The target was a DUF7344 domain-containing protein from Natrialbaceae.

Target sequence: MTDDGDGRDGPDCSPSPDGDRQARIDELLAALADVRRRYVLYYLRNEHQASLTETARQVAAWDCDRSPSAVRDETLEGVEIELYHVHLPMLEEADVLEYDERSEQLVFRDPPSLVECCLDQCLDGDLEE

Starting minibinder sequence: LFYFSKRLLEAARKSPRLYLKMIAAFKRFREALRAAGGDDDERRRAYREYERAMRRIAEEYDQ

Modelled complex:
Amino acid sequence: MTDDGDGRDGPDCSPSPDGDRQARIDELLAALADVRRRYVLYYLRNEHQASLTETARQVAAWDCDRSPSAVRDETLEGVEIELYHVHLPMLEEADVLEYDERSEQLVFRDPPSLVECCLDQCLDGDLEE
Amino acid sequence: LFYFSKRLLEAARKSPRLYLKMIAAFKRFREALRAAGGDDDERRRAYREYERAMRRIAEEYDQ
Repeated sequence: MTDDGDGRDGPDCSPSPDGDRQARIDELLAALADVRRRYVLYYLRNEHQASLTETARQVAAWDCDRSPSAVRDETLEGVEIELYHVHLPMLEEADVLEYDERSEQLVFRDPPSLVECCLDQCLDGDLEE
Repeated sequence: LFYFSKRLLEAARKSPRLYLKMIAAFKRFREALRAAGGDDDERRRAYREYERAMRRIAEEYDQ
């Protein structure tokens, strides 16, 4: 007979309001745990709506510490594909933006206060200017 | 089609040949979607062709 582990009933693993809230927090923090996703959100917070290309250009500009007009096409194209396949799905799942594939427009969604606070706290460290 | 991981993208950056193939496929895909407009059959064709291209790249990377 194994030691006394038998004597405790585990909690029911059914979904609960606390589990849903904790999962939502994890989802929001995961959306913020990448500098390029934060760059997207800084940009859209100001612009409210922008094309994938416009957003990728600004993200690339911040990544390279250059003006948007100085971003090379190859760099721009690399950021576009990364945003499309990796970052936008996570940001949409977190409900902080919406991507319309027909118009190629990103639309900012008013984020929860957790996201706003995190962006405000990260801004100076991320953009250094 | 569908799954395109950050790990595959990061790994492809270490192989300029595969990375350029991914970029070219993505450009063709977006051009095809723009050309299709609201034509559902042409949009579905664009998605299928993109999926095929990405699958080939992923298989090449795994070798």

All structures and outcomes below are computed predictions, and none was checked by experiment.

## Mutant 1: Y19R

Y19R, in the binder's second helix, ranked better than the starting design and became the incumbent. The tyrosine had only grazed target G78, and the arginine made no lasting contact. The contacts did not explain the gain, although a positive charge may suit this glutamate-rich face of the target.

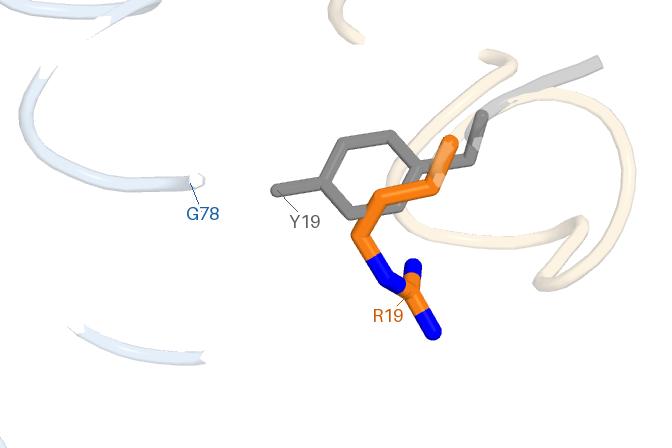
Y19R near target G78, with the old side chain in gray, the new one in orange and target residues in blue. These views use one predicted model apiece and draw its polar contacts as dashes; a bond that most other predictions lack is treated as absent in the text.

## Mutant 2: F2Y and R30H

Combining F2Y in the binder's N-terminal loop with R30H in helix 2 ranked far worse, and the complex could not be modelled reliably. F2 had rested against target H85, while R30 had hydrogen-bonded to target T53 and formed salt bridges with E80 and E104. Histidine, shorter and mostly neutral, probably could not sustain that network, but the two replacements were not separated.

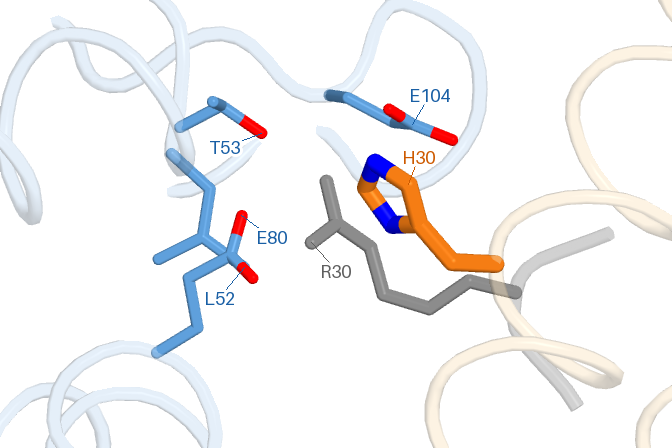
R30H with target L52, T53, E80 and E104.

## Mutant 3: R13K and F26R

R13K in helix 1 and F26R in helix 2 were together predicted to be severely damaging, leaving the binder's placement uncertain. R13 had paired with target E82 while lying near the like-charged R36, and F26 had nestled against target E80, I81 and Y84. Lysine kept the charge at 13, so putting a charge into the largely hydrophobic contact at 26 seemed the likelier cause.

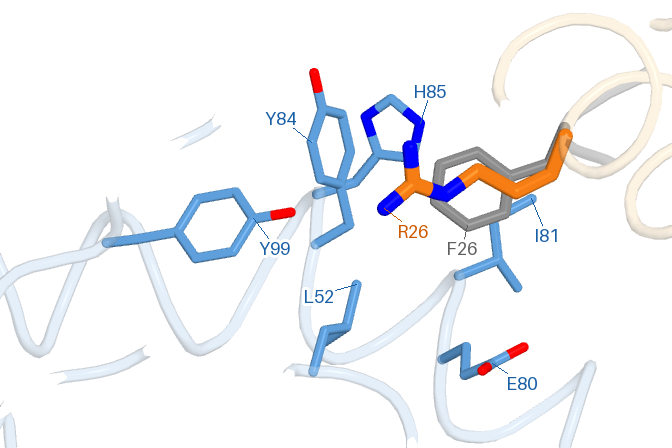
F26R laid onto the earlier design's pose, with target L52, E80, I81, Y84, H85 and Y99.

## Mutant 4: D40K

The charge reversal D40K, in helix 3, was predicted to be tolerated, ranking about level with the incumbent, and was not kept. The aspartate's salt bridge to target loop residue R102 disappeared, and the lysine found no regular partner. That ion pair apparently contributed little.

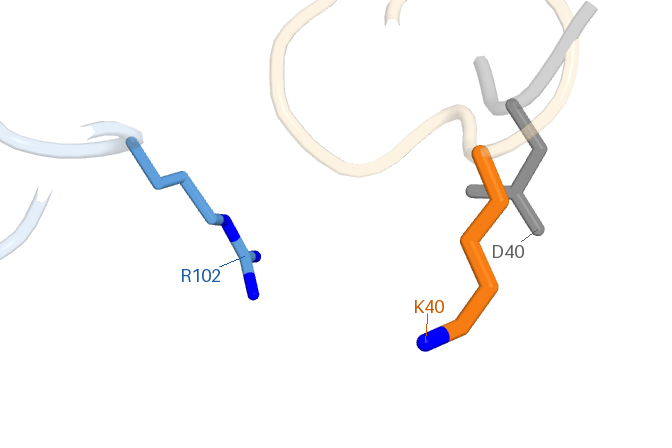
D40K beside target R102.

## Mutant 5: M22Q, Y47F and Y50L

This mutant carried M22Q in helix 2 with Y47F and Y50L in helix 3, and ranked far worse, with no dependable binding geometry. M22 had brushed target I81, Y47 had hydrogen-bonded to target E101, and Y50 had both leaned on and hydrogen-bonded to target H85. Removing two hydroxyl groups ruled out both bonds, a plausible cost, though no single replacement could be blamed.

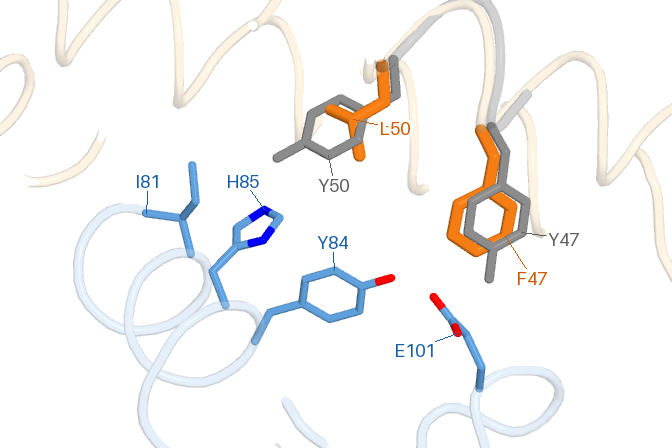
Y47F and Y50L laid onto the earlier design's pose, with target I81, Y84, H85 and E101.

## Mutant 6: R13T and F26L

With R13T and F26L the design ranked far worse, and the model could not settle on a complex. Threonine could not reproduce R13's salt bridge to target E82. Leucine kept position 26 hydrophobic but lacked the broad ring that had covered target I81 and Y84. Either loss could have mattered.

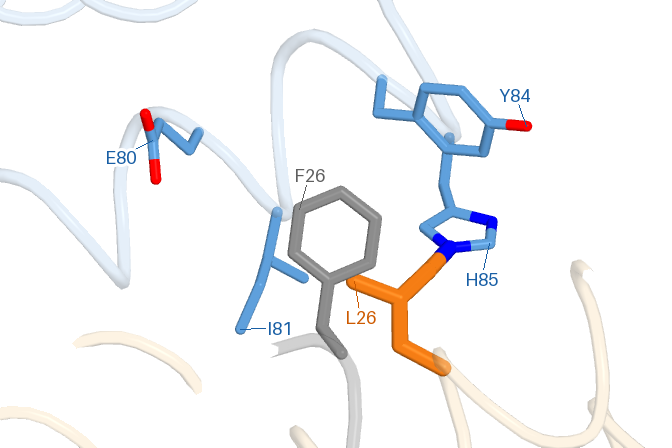
F26L with target E80, I81, Y84 and H85.

## Mutant 7: Y47H

Y47H was predicted to be advantageous and joined R19 in the incumbent. Like the tyrosine, the histidine hydrogen-bonded to E101 in a target loop. A smaller polar ring evidently served here, but the unchanged contact did not reveal why it ranked better.

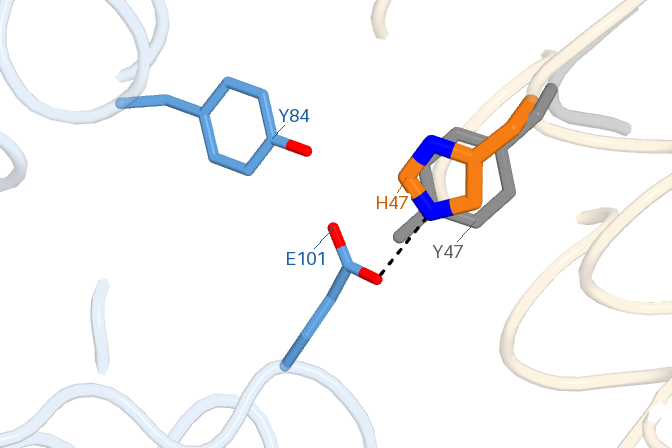
Y47H with target Y84 and E101.

## Mutant 8: S5P and A12M

S5P in the N-terminal loop and A12M in helix 1 ranked better as a pair, and both were carried forward. Neither old residue had kept contact with the target. P5 remained out of contact, whereas M12 reached target I81 and E82. Binder L9 also gained contact with target V86, and binder R19 bonded to the backbone of target E74, while binder M22 lost target I81.

Methionine may have added useful nonpolar coverage and proline may have stiffened the loop, but their shares were unknown.

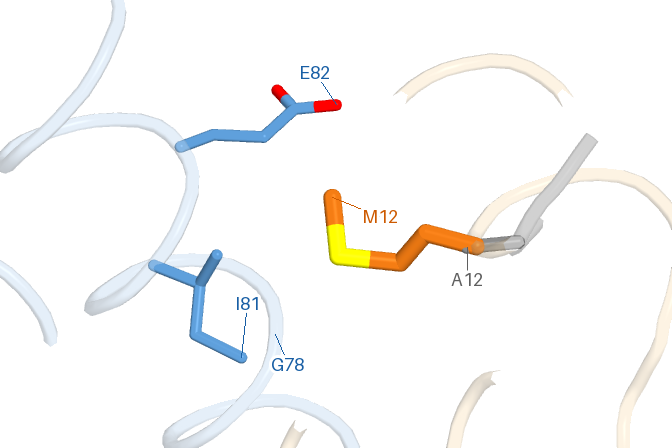
A12M with target G78, I81 and E82.

## Mutant 9: F26E

On its own, F26E ranked far worse and gave no credible docked structure. It exchanged the ring lying against target E80, I81 and Y84 for a carboxylate, which would probably be poorly solvated there and repelled by E80. This single replacement showed that a change at 26 was enough to upset the predicted interface.

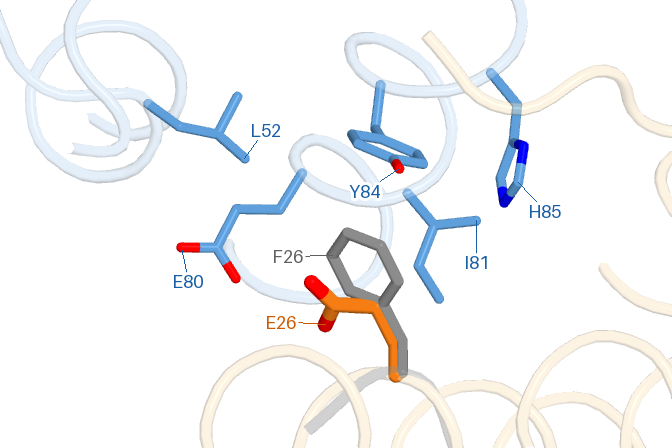
F26E laid onto the earlier design's pose, with target L52, E80, I81, Y84 and H85.

## Mutant 10: R30Y

R30Y was predicted to be highly damaging. The tyrosine did find partners, lying against target Y84 and E104 and hydrogen-bonding to target Y99. However, the arginine's bond to target T53 and its salt bridges to E80 and E104 were gone, and binder M12 lost contact with target E82. New aromatic contacts were apparently a poor trade for a positive charge between two carboxylates.

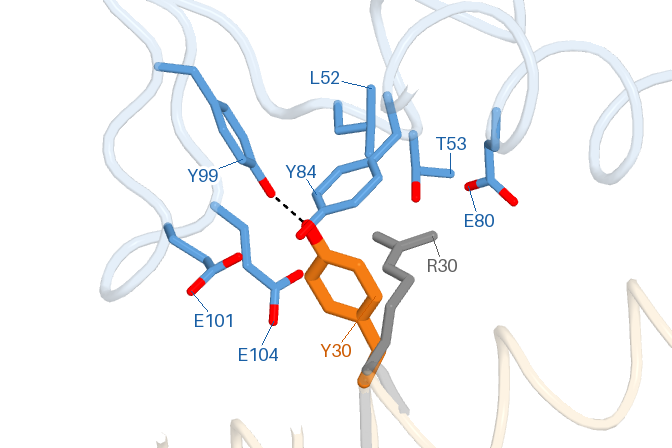
R30Y with target L52, T53, E80, Y84, Y99, E101 and E104.

## Mutant 11: I23N

The helix 2 replacement I23N ranked worse. Isoleucine had touched both E77 and I81 on the target, but asparagine retained only E77. Binder M12 also lost target E82, binder R19 its bond to the target E74 backbone, and binder K27 its salt bridge to target E77. A nonpolar side chain against I81 seemed to help seat the surrounding residues.

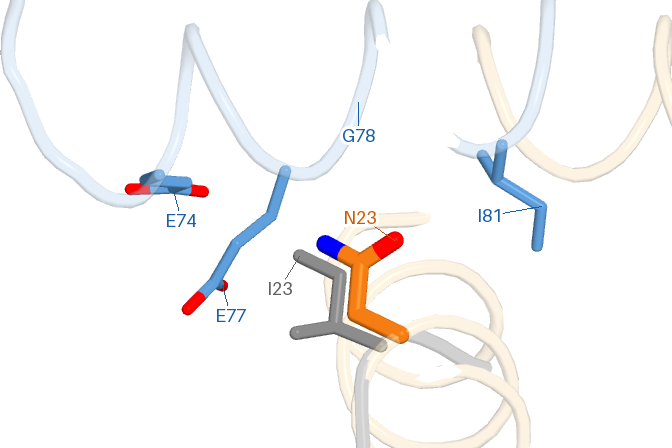
I23N with target E74, E77, G78 and I81.

## Mutant 12: R30I

R30I also ranked worse than the incumbent. Where arginine had bonded to target T53, E80 and E104, the short, nonpolar isoleucine made only a glancing contact with E104. This supported the inference that the site needed both reach and positive charge.

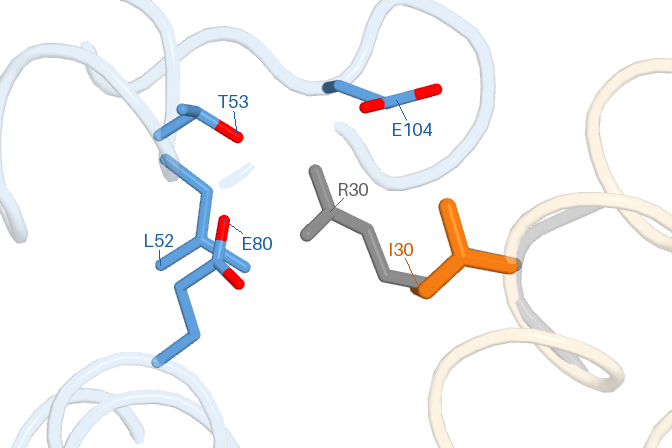
R30I with target L52, T53, E80 and E104.

## Mutant 13: L1A, R19Y and Y50W

Together, L1A, R19Y and Y50W ranked far worse, and no trustworthy complex emerged. L1, at the binder's N-terminus, had lain against target Y84 and P89. R19 had contacted target E74 and bonded to its backbone, and Y50 had engaged target H85. Because the starting design had docked with Y19, shrinking L1 or enlarging Y50 was more suspect, though neither was isolated.

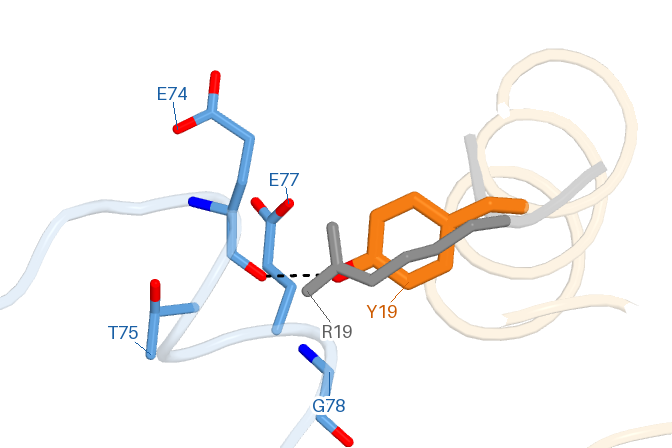
R19Y with target E74, T75, E77 and G78.

## Mutant 14: R30F and G38W

Pairing R30F with G38W, in the loop after helix 2, was predicted to be damaging. F30 sat against target Y84 and E104 but could form none of the arginine's polar bonds, and binder M12 lost target E82. W38 made fuller contact with target R102 than glycine had. The result fitted the other losses of R30, leaving the tryptophan's own effect unresolved.

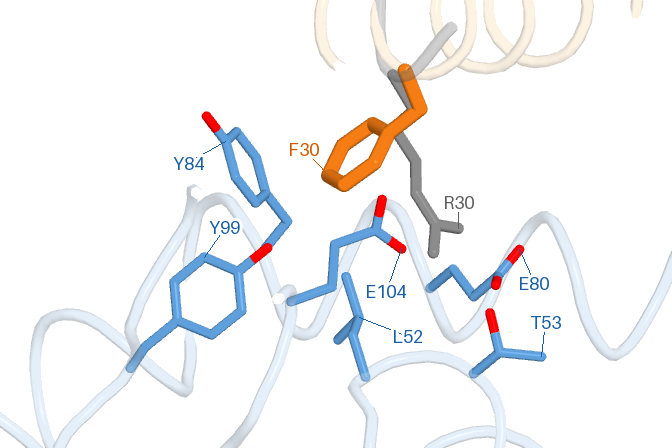
R30F with target L52, T53, E80, Y84, Y99 and E104.

## Mutant 15: F2M

F2M left the ranking essentially unchanged and was not adopted. Methionine only skimmed target H85, on which phenylalanine had rested, and binder R13 lost its salt bridge to target E82. Neither the ring at 2 nor that ion pair appeared essential.

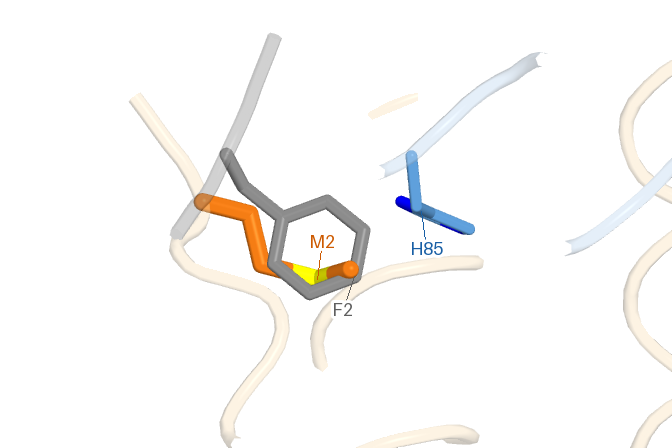
F2M beside target H85.

## Mutant 16: F2L, L20R and I23L

F2L, with L20R and I23L in helix 2, ranked better, and all three entered the incumbent. Position 2 exchanged its ring contact with target H85 for a backbone hydrogen bond to that residue. Neighbouring binder Y3 gained contact with target P89 and hydrogen bonds to target E93 and the M90 backbone. L23 preserved the contacts with target E77 and I81, although binder K27 lost its salt bridge to E77. Position 20 stayed off the interface.

A better seated N-terminal loop was a plausible explanation, but no one replacement could be credited.

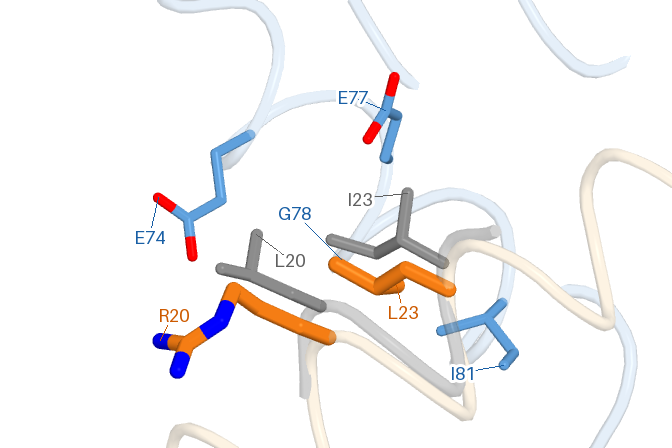
I23L and L20R with target E74, E77, G78 and I81.

## Mutant 17: E31K and Y50H

A mutant with E31K in helix 2 and Y50H ranked worse. Neither residue at 31 engaged the target. H50 kept the hydrogen bond to target H85 but lost the tyrosine's close packing, and binder L1 came away from target Y84, L88 and P89. Binder L9, M22 and F26 gained contacts with target E82, I81 and H85, respectively. The smaller ring may have shifted the fit, although E31K could also have contributed.

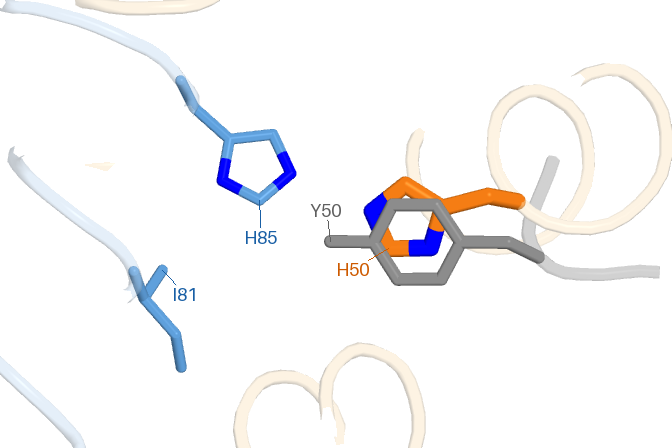
Y50H with target I81 and H85.

## Mutant 18: F26A, R30I and Y50R

The combination of F26A, R30I and Y50R ranked far worse, with no convincing placement on the target. It removed the rings that had met target I81, Y84 and H85, along with the arginine that had touched target L52 and bonded to T53, E80 and E104. R30I alone had been less harmful on an earlier incumbent, suggesting that the other replacements added to the damage.

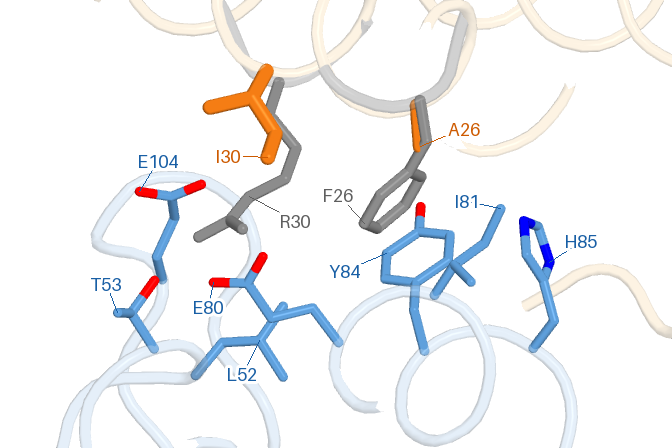
R30I and F26A laid onto the earlier design's pose, with target L52, T53, E80, I81, Y84, H85 and E104.

## The resulting design

Mutant 16 was the best overall, carrying F2L, S5P, A12M, Y19R, L20R, I23L and Y47H. It ranked far better than the starting design, and its interface was predicted with confidence.

Final sequence: LLYFPKRLLEAMRKSPRLRRKMLAAFKRFREALRAAGGDDDERRRAHREYERAMRRIAEEYDQ

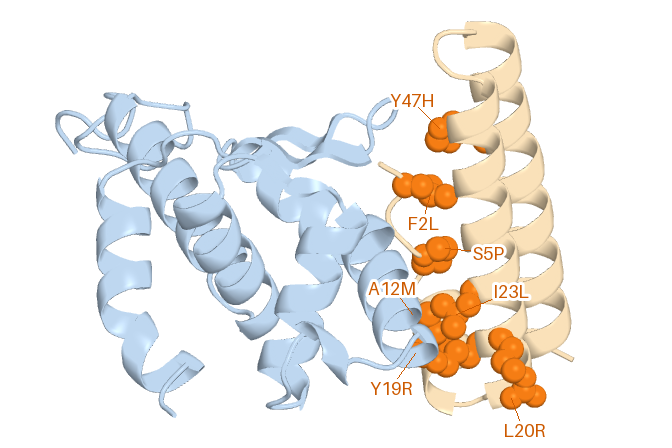
The final complex, with the target in pale blue, the binder in pale orange and side chains that differ from the start as orange spheres.

The predictions favored covering the target's helical patch at I81, Y84 and H85 with nonpolar and aromatic side chains: phenylalanine at binder position 26, leucine or isoleucine at 23, and probably methionine at 12 and tyrosine at 50. Beside that patch, they favored arginine at 30 to bridge target E80 and E104 and bond to T53. At 47, histidine was preferred to tyrosine as a partner for target E101. The best design also laid binder residues 1 to 4 along the target from I81 to E93, using side-chain packing and backbone hydrogen bonds.

The predictions disfavored charge at binder position 26, a small polar residue at 23, and aromatic or aliphatic substitutes for R30, even those that made new contacts. Every mutant that altered F26 or Y50 ranked lower, although Y50 was never changed alone. The salt bridges from binder R13, K27 and D40 appeared dispensable, so the ion pairs most worth preserving were those of R30.